Scientist: The target is an MliC family protein from Paludibaculum.

Target sequence: MLLASTLASATDLVVTLPGSKLLSRKVVQYSCDASAVKIGLPAVPFDVEYINGSGNNLATVPILGGLLIFANVSSASGARYAAQQYIWWEAKGSATLYLDSPAQKDKSVCQPVTRK

Starting antibody Fv, numbered sequentially along each chain: VH: EVQLQQSGPELVQPGASVKISCKTSGYTFTNSNVHWVKQSHGKSLEWIGGIDPEDGKTSYKQSFKDKATLTVDKSSSTAYMELNSLTSEDSAVYYCATLLFDYWGQGTLVTVSA VL: DILLTQSPAILSVSPGERVSFSCRASQSVYNFLHWFQQRINGSPRLLIEYASRSASGIPSRFSGSGSGTDFTLTINSVESEDIADYYCQQFLSEENTFGSGTKLEIK

Colleague: Every structure and binding effect we discuss is computed, and none is measured.

Scientist: The first round is light-chain L92G, where the leucine rests against target Q85. What happens?

Colleague: It comes out ahead in the prediction and becomes the reference. The glycine backbone hydrogen-bonds to Q85, perhaps because removing the side chain allows a closer approach. Heavy-chain D52 and E54 lose their salt bridges to target K105, and E54 pairs with target K107 instead.

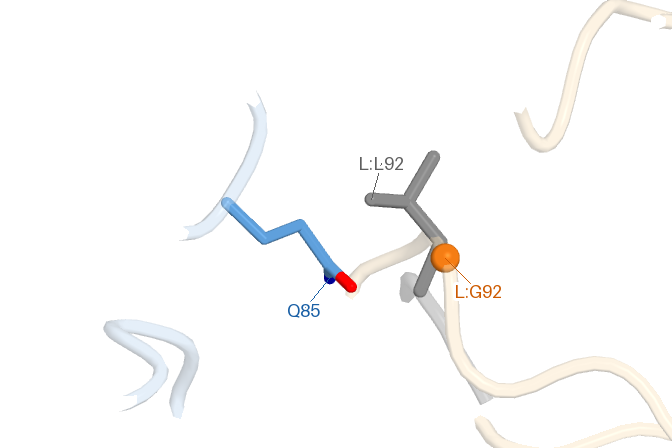
Light-chain L92G beside target Q85, with the old side chain gray, the new one orange and target residues blue. Dashes in these pictures mark polar contacts in a single prediction; the text follows the consensus of the predictions, so the two can differ.

Scientist: Next come heavy-chain L100I and light-chain E49R. The leucine contacts target K38, L99 and D106, and the glutamate forms a salt bridge with K38.

Colleague: That pair is computed to be strongly unfavorable. The isoleucine keeps only D106, and the arginine puts a positive charge near K38. Repulsion and lost packing could both contribute.

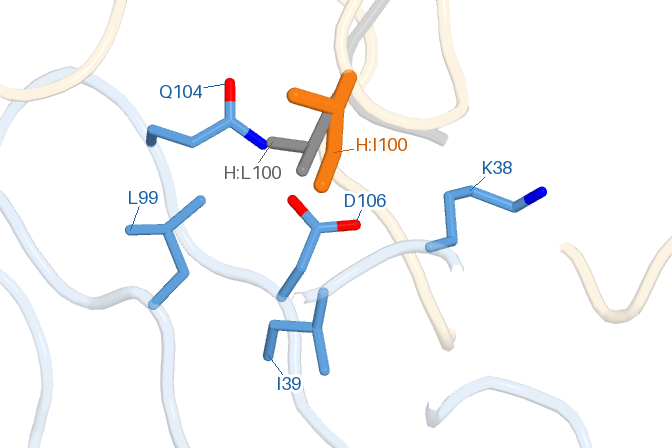
Heavy-chain L100I with target K38, L99 and D106.

Scientist: What about heavy-chain E54H with light-chain Y30F? E54 pairs with target K107, and Y30 lies against target Q84.

Colleague: The variant is expected to be a much weaker binder. The phenylalanine touches Q84 and Q85, but the histidine finds no steady partner. Losing the salt bridge may be the cost, though the tyrosine's hydroxyl goes too.

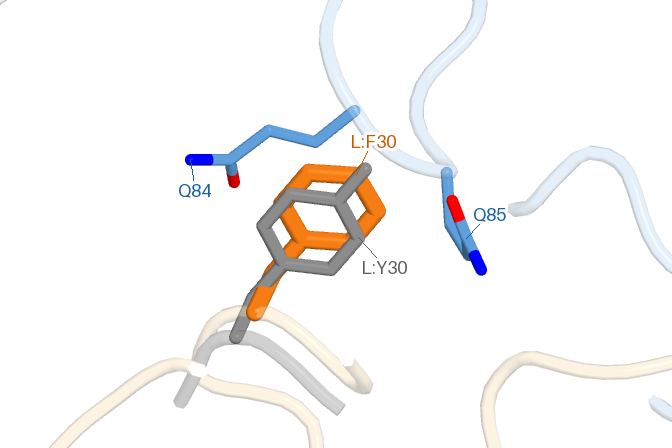
Light-chain Y30F with target Q84 and Q85.

Scientist: Take heavy-chain L99E and light-chain E94L. The leucine grazes target K38 and D106, while the glutamate sits against target P102.

Colleague: They are predicted to destabilize the complex greatly. No reliable pose emerges, so contacts cannot explain the result.

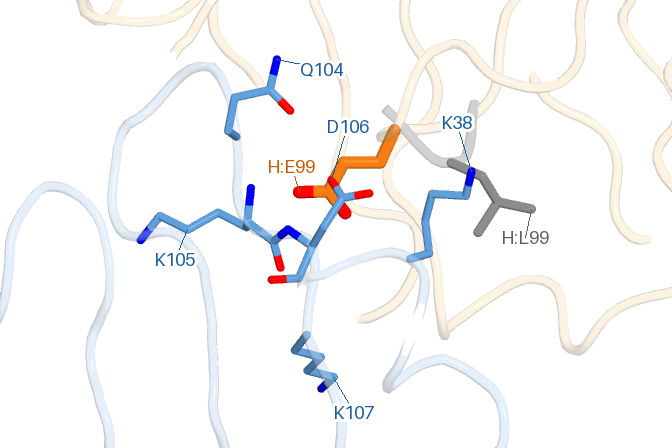
Heavy-chain L99E overlaid on the reference pose, near target K38 and D106.

Scientist: And heavy-chain E54R with light-chain N96D? E54 has its bridge to target K107, and N96 hydrogen-bonds to target Q104.

Colleague: This round falls far behind in the prediction, and the antibody docks differently. The arginine pairs with target E49 but lies against the like-charged target R25, while the aspartate pairs with target K21. The altered charges may no longer suit the original site.

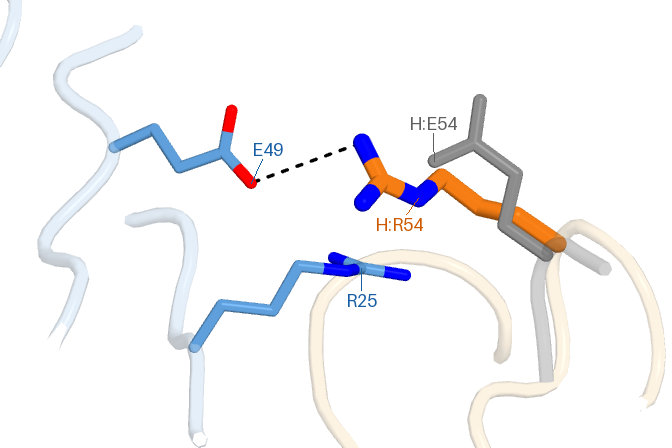
Heavy-chain E54R with target R25 and E49, the reference overlaid on the new pose.

Scientist: Suppose the light chain takes F91Q and N96L. F91 only brushes target Q104, to which N96 hydrogen-bonds.

Colleague: The computed effect is very unfavorable. The glutamine takes over hydrogen bonding to Q104, and the leucine meets target A103. These reasonable-looking contacts don't account for the drop.

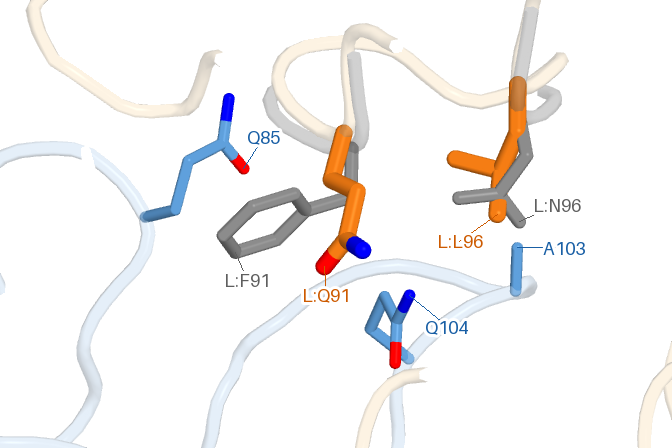
Light-chain F91Q and N96L with target Q85, A103 and Q104.

Scientist: How do heavy-chain L99G and light-chain N31K fare? The leucine skims target K38 and D106, and the asparagine hardly reaches target L64.

Colleague: Together they are predicted to stabilize the complex, and both join the reference. The glycine backbone hydrogen-bonds to target Q104, and the lysine packs against L64. Heavy-chain T30 and H35 gain hydrogen bonds to target K105 and A103, while bonds from heavy-chain S32, H35 and E54 to target D106, Q104 and K107 go. Glycine may make room for the target loop, and lysine's long carbon chain may suit L64, but neither is tested alone.

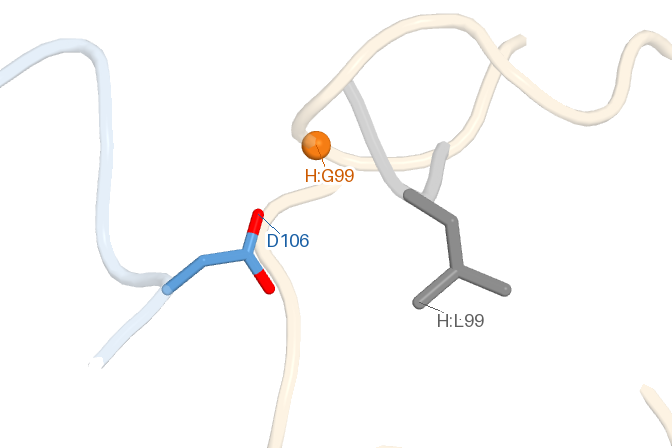
Heavy-chain L99G near target D106, the earlier binder overlaid on the new pose.

Scientist: Now light-chain Y50S and R53V. Y50 hydrogen-bonds to the backbone of target K38 and packs against I39 and L64. R53 bonds to the backbone of target V37 and leans on V37 and L64.

Colleague: A far weaker binder is expected, with no trustworthy pose. Presumably these short side chains cannot both reach the backbone and cover the hydrophobic patch.

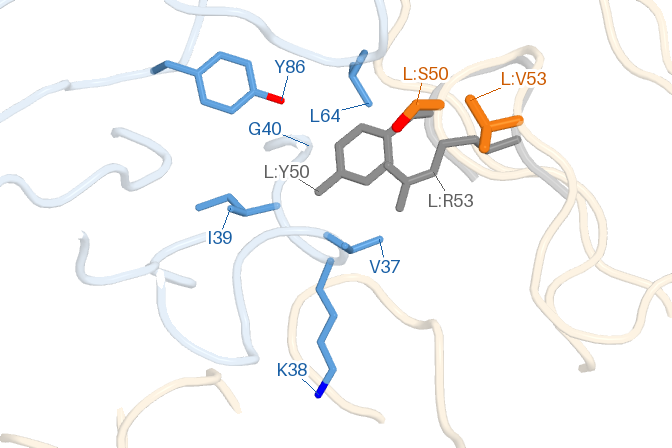
Light-chain Y50S and R53V with target V37, K38, I39 and L64.

Scientist: What of light-chain F91R and S93T? F91 is just in reach of target Q104, and S93 of target Q85 and S101.

Colleague: The prediction puts them well behind, and the placement is uncertain. Both polar replacements of F91 come with large losses, hinting that its ring matters, though each has a companion substitution.

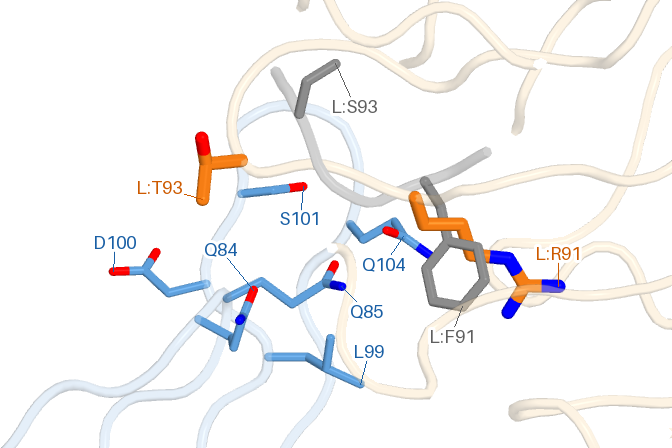
Light-chain F91R and S93T with target Q85, L99, S101 and Q104.

Scientist: And heavy-chain E54R by itself? In the current reference, the glutamate pairs with target K105.

Colleague: Alone, it is computed to be highly unfavorable and gives no dependable pose. The nearby target lysines probably favor an acid here, which also fits the earlier histidine and arginine rounds.

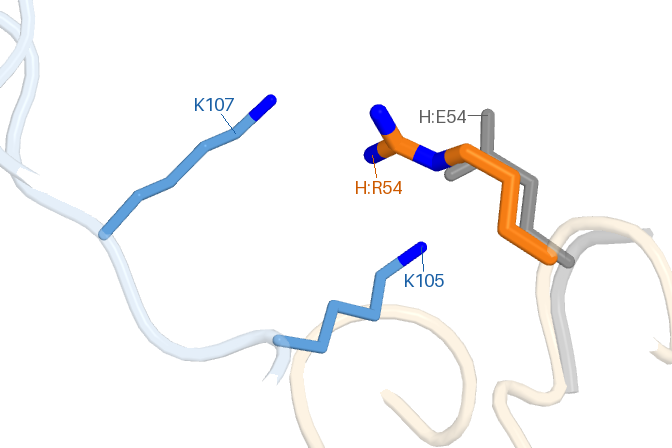
Heavy-chain E54R overlaid on the reference pose, near target K105 and K107.

Scientist: Consider light-chain K31R and Y50I. Both old residues touch target L64, and Y50 also contacts I39 and bonds to the K38 backbone.

Colleague: Major destabilization is predicted, without a settled pose. Like serine, isoleucine lacks tyrosine's ring and far-reaching hydroxyl. That is a plausible cause, but the arginine may share the blame.

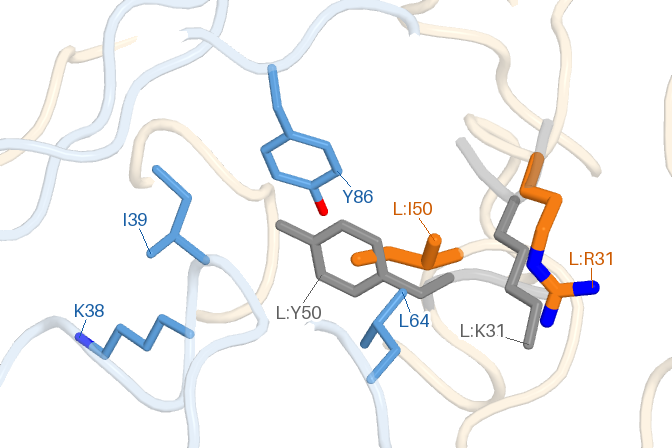
Light-chain K31R and Y50I with target K38, I39 and L64.

Scientist: Then heavy-chain N33T and light-chain R53L? N33 hydrogen-bonds to the backbone of target A103. R53 bonds to that of target V37 and packs against V37 and L64.

Colleague: They come out behind in the prediction. The threonine bonds to the backbone of target K105 instead, the leucine only grazes L64, and light-chain G92 loses its bond to target Q85. Giving up the arginine's hold on V37 may be part of the cost.

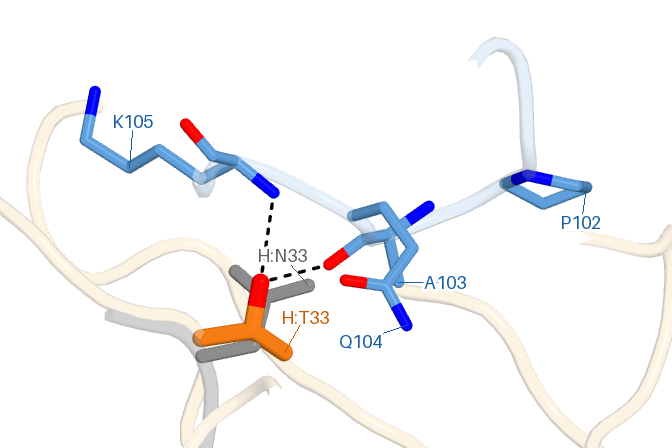
Heavy-chain N33T with target A103, Q104 and K105.

Scientist: What do heavy-chain N31T and light-chain F32V do? N31 lightly touches target K105 and D106, and F32 sits on target Q85, Y86 and L99.

Colleague: This variant is expected to be a stronger binder and becomes the reference. Both new residues keep the old partners. Light-chain Y30 now bonds to the backbone of target I63 and packs against L64, and the backbone bond to Q85 passes from light-chain G92 to V29. The smaller valine may let its loop settle closer, although the threonine's share is unknown.

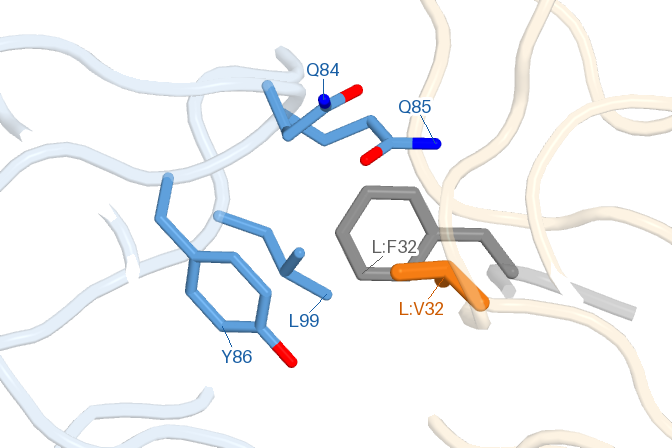
Light-chain F32V with target Q85, Y86 and L99.

Scientist: How about heavy-chain N33D and H35Y? N33 bonds to the backbone of target A103 and contacts K105, while H35 rests on A103.

Colleague: They are computed to be sharply unfavorable, and the pose is unresolved. Aspartate ordinarily cannot donate a hydrogen bond, and tyrosine might crowd A103, but both explanations are tentative.

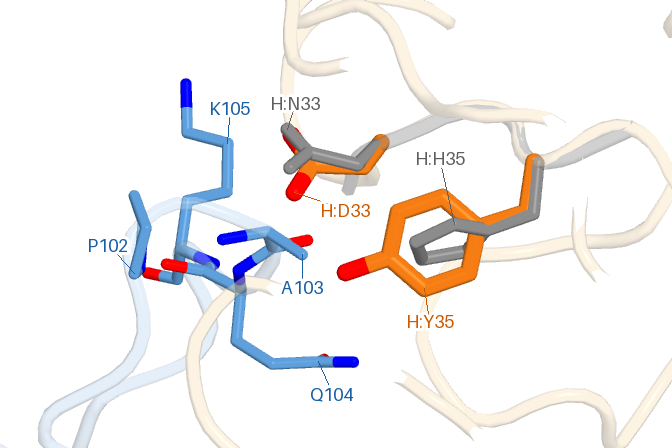
Heavy-chain N33D and H35Y overlaid on the reference pose, near target A103 and K105.

Scientist: Take light-chain V32L and E94D. V32 contacts target Q85, Y86 and L99, and E94 contacts target P102.

Colleague: The prediction is about level, so the reference stays. The aspartate keeps P102, while the leucine drops L99. Light-chain V29 and Y30 lose their bonds to target Q85 and I63, but Y30 gains packing on Y86, which may compensate.

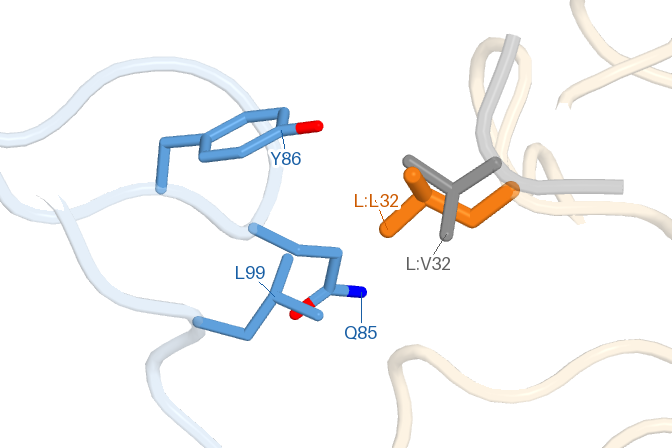
Light-chain V32L with target Q85, Y86 and L99.

Scientist: And heavy-chain L100E with light-chain R53K? L100 packs against target K38 and D106, and R53 holds target V37 and L64.

Colleague: A much weaker binder is expected, with no convincing pose. Glutamate could be repelled by D106, and lysine may not reproduce arginine's hydrogen bonding and packing. Their effects cannot be separated.

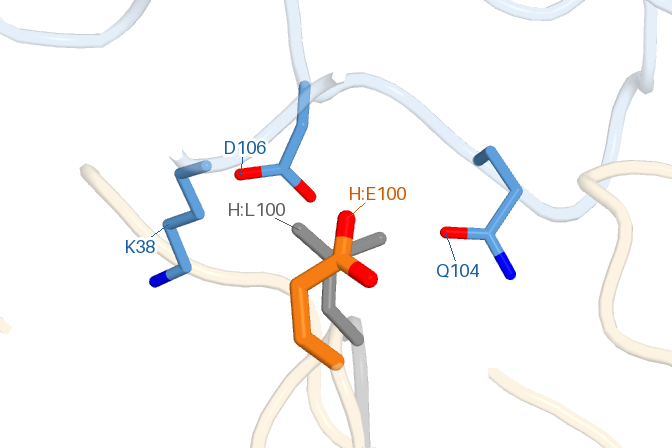
Heavy-chain L100E overlaid on the reference pose, near target K38, Q104 and D106.

Scientist: Which design leads overall?

Colleague: The one carrying heavy-chain N31T and L99G with light-chain N31K, F32V and L92G. It comes out far ahead of the start in the prediction, with a confidently modelled interface.

Its sequence: VH: EVQLQQSGPELVQPGASVKISCKTSGYTFTTSNVHWVKQSHGKSLEWIGGIDPEDGKTSYKQSFKDKATLTVDKSSSTAYMELNSLTSEDSAVYYCATGLFDYWGQGTLVTVSA VL: DILLTQSPAILSVSPGERVSFSCRASQSVYKVLHWFQQRINGSPRLLIEYASRSASGIPSRFSGSGSGTDFTLTINSVESEDIADYYCQQFGSEENTFGSGTKLEIK

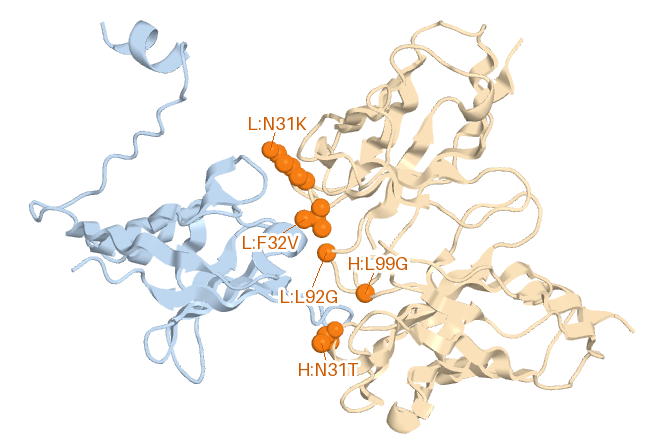
The final complex, with the target pale blue, the binder pale orange and side chains that differ from the start as orange spheres.

Scientist: So what does this target want from a binder?

Colleague: Around target V37, K38, I39 and L64, the predictions favor long side chains that both pack and hydrogen-bond to backbone, as light-chain Y30, K31, Y50 and R53 do. They favor acids facing the lysines: heavy-chain D52 and E54 at target K105, and heavy-chain D102 at target K38, beside the packing of heavy-chain L100. Target A103 is held by the polar heavy-chain N33 and H35, and target L99 by the hydrophobic light-chain V32 and F91. Glycine at light-chain 92, and probably at heavy-chain 99, seems to leave useful room near target Q85 and Q104.

The predictions argue against positive charge facing those lysines, acids at heavy-chain 99 or 100, polar replacements for light-chain F91, and shortening light-chain Y50 or R53. Only light-chain L92G and heavy-chain E54R are tested singly, so the other preferences are less certain.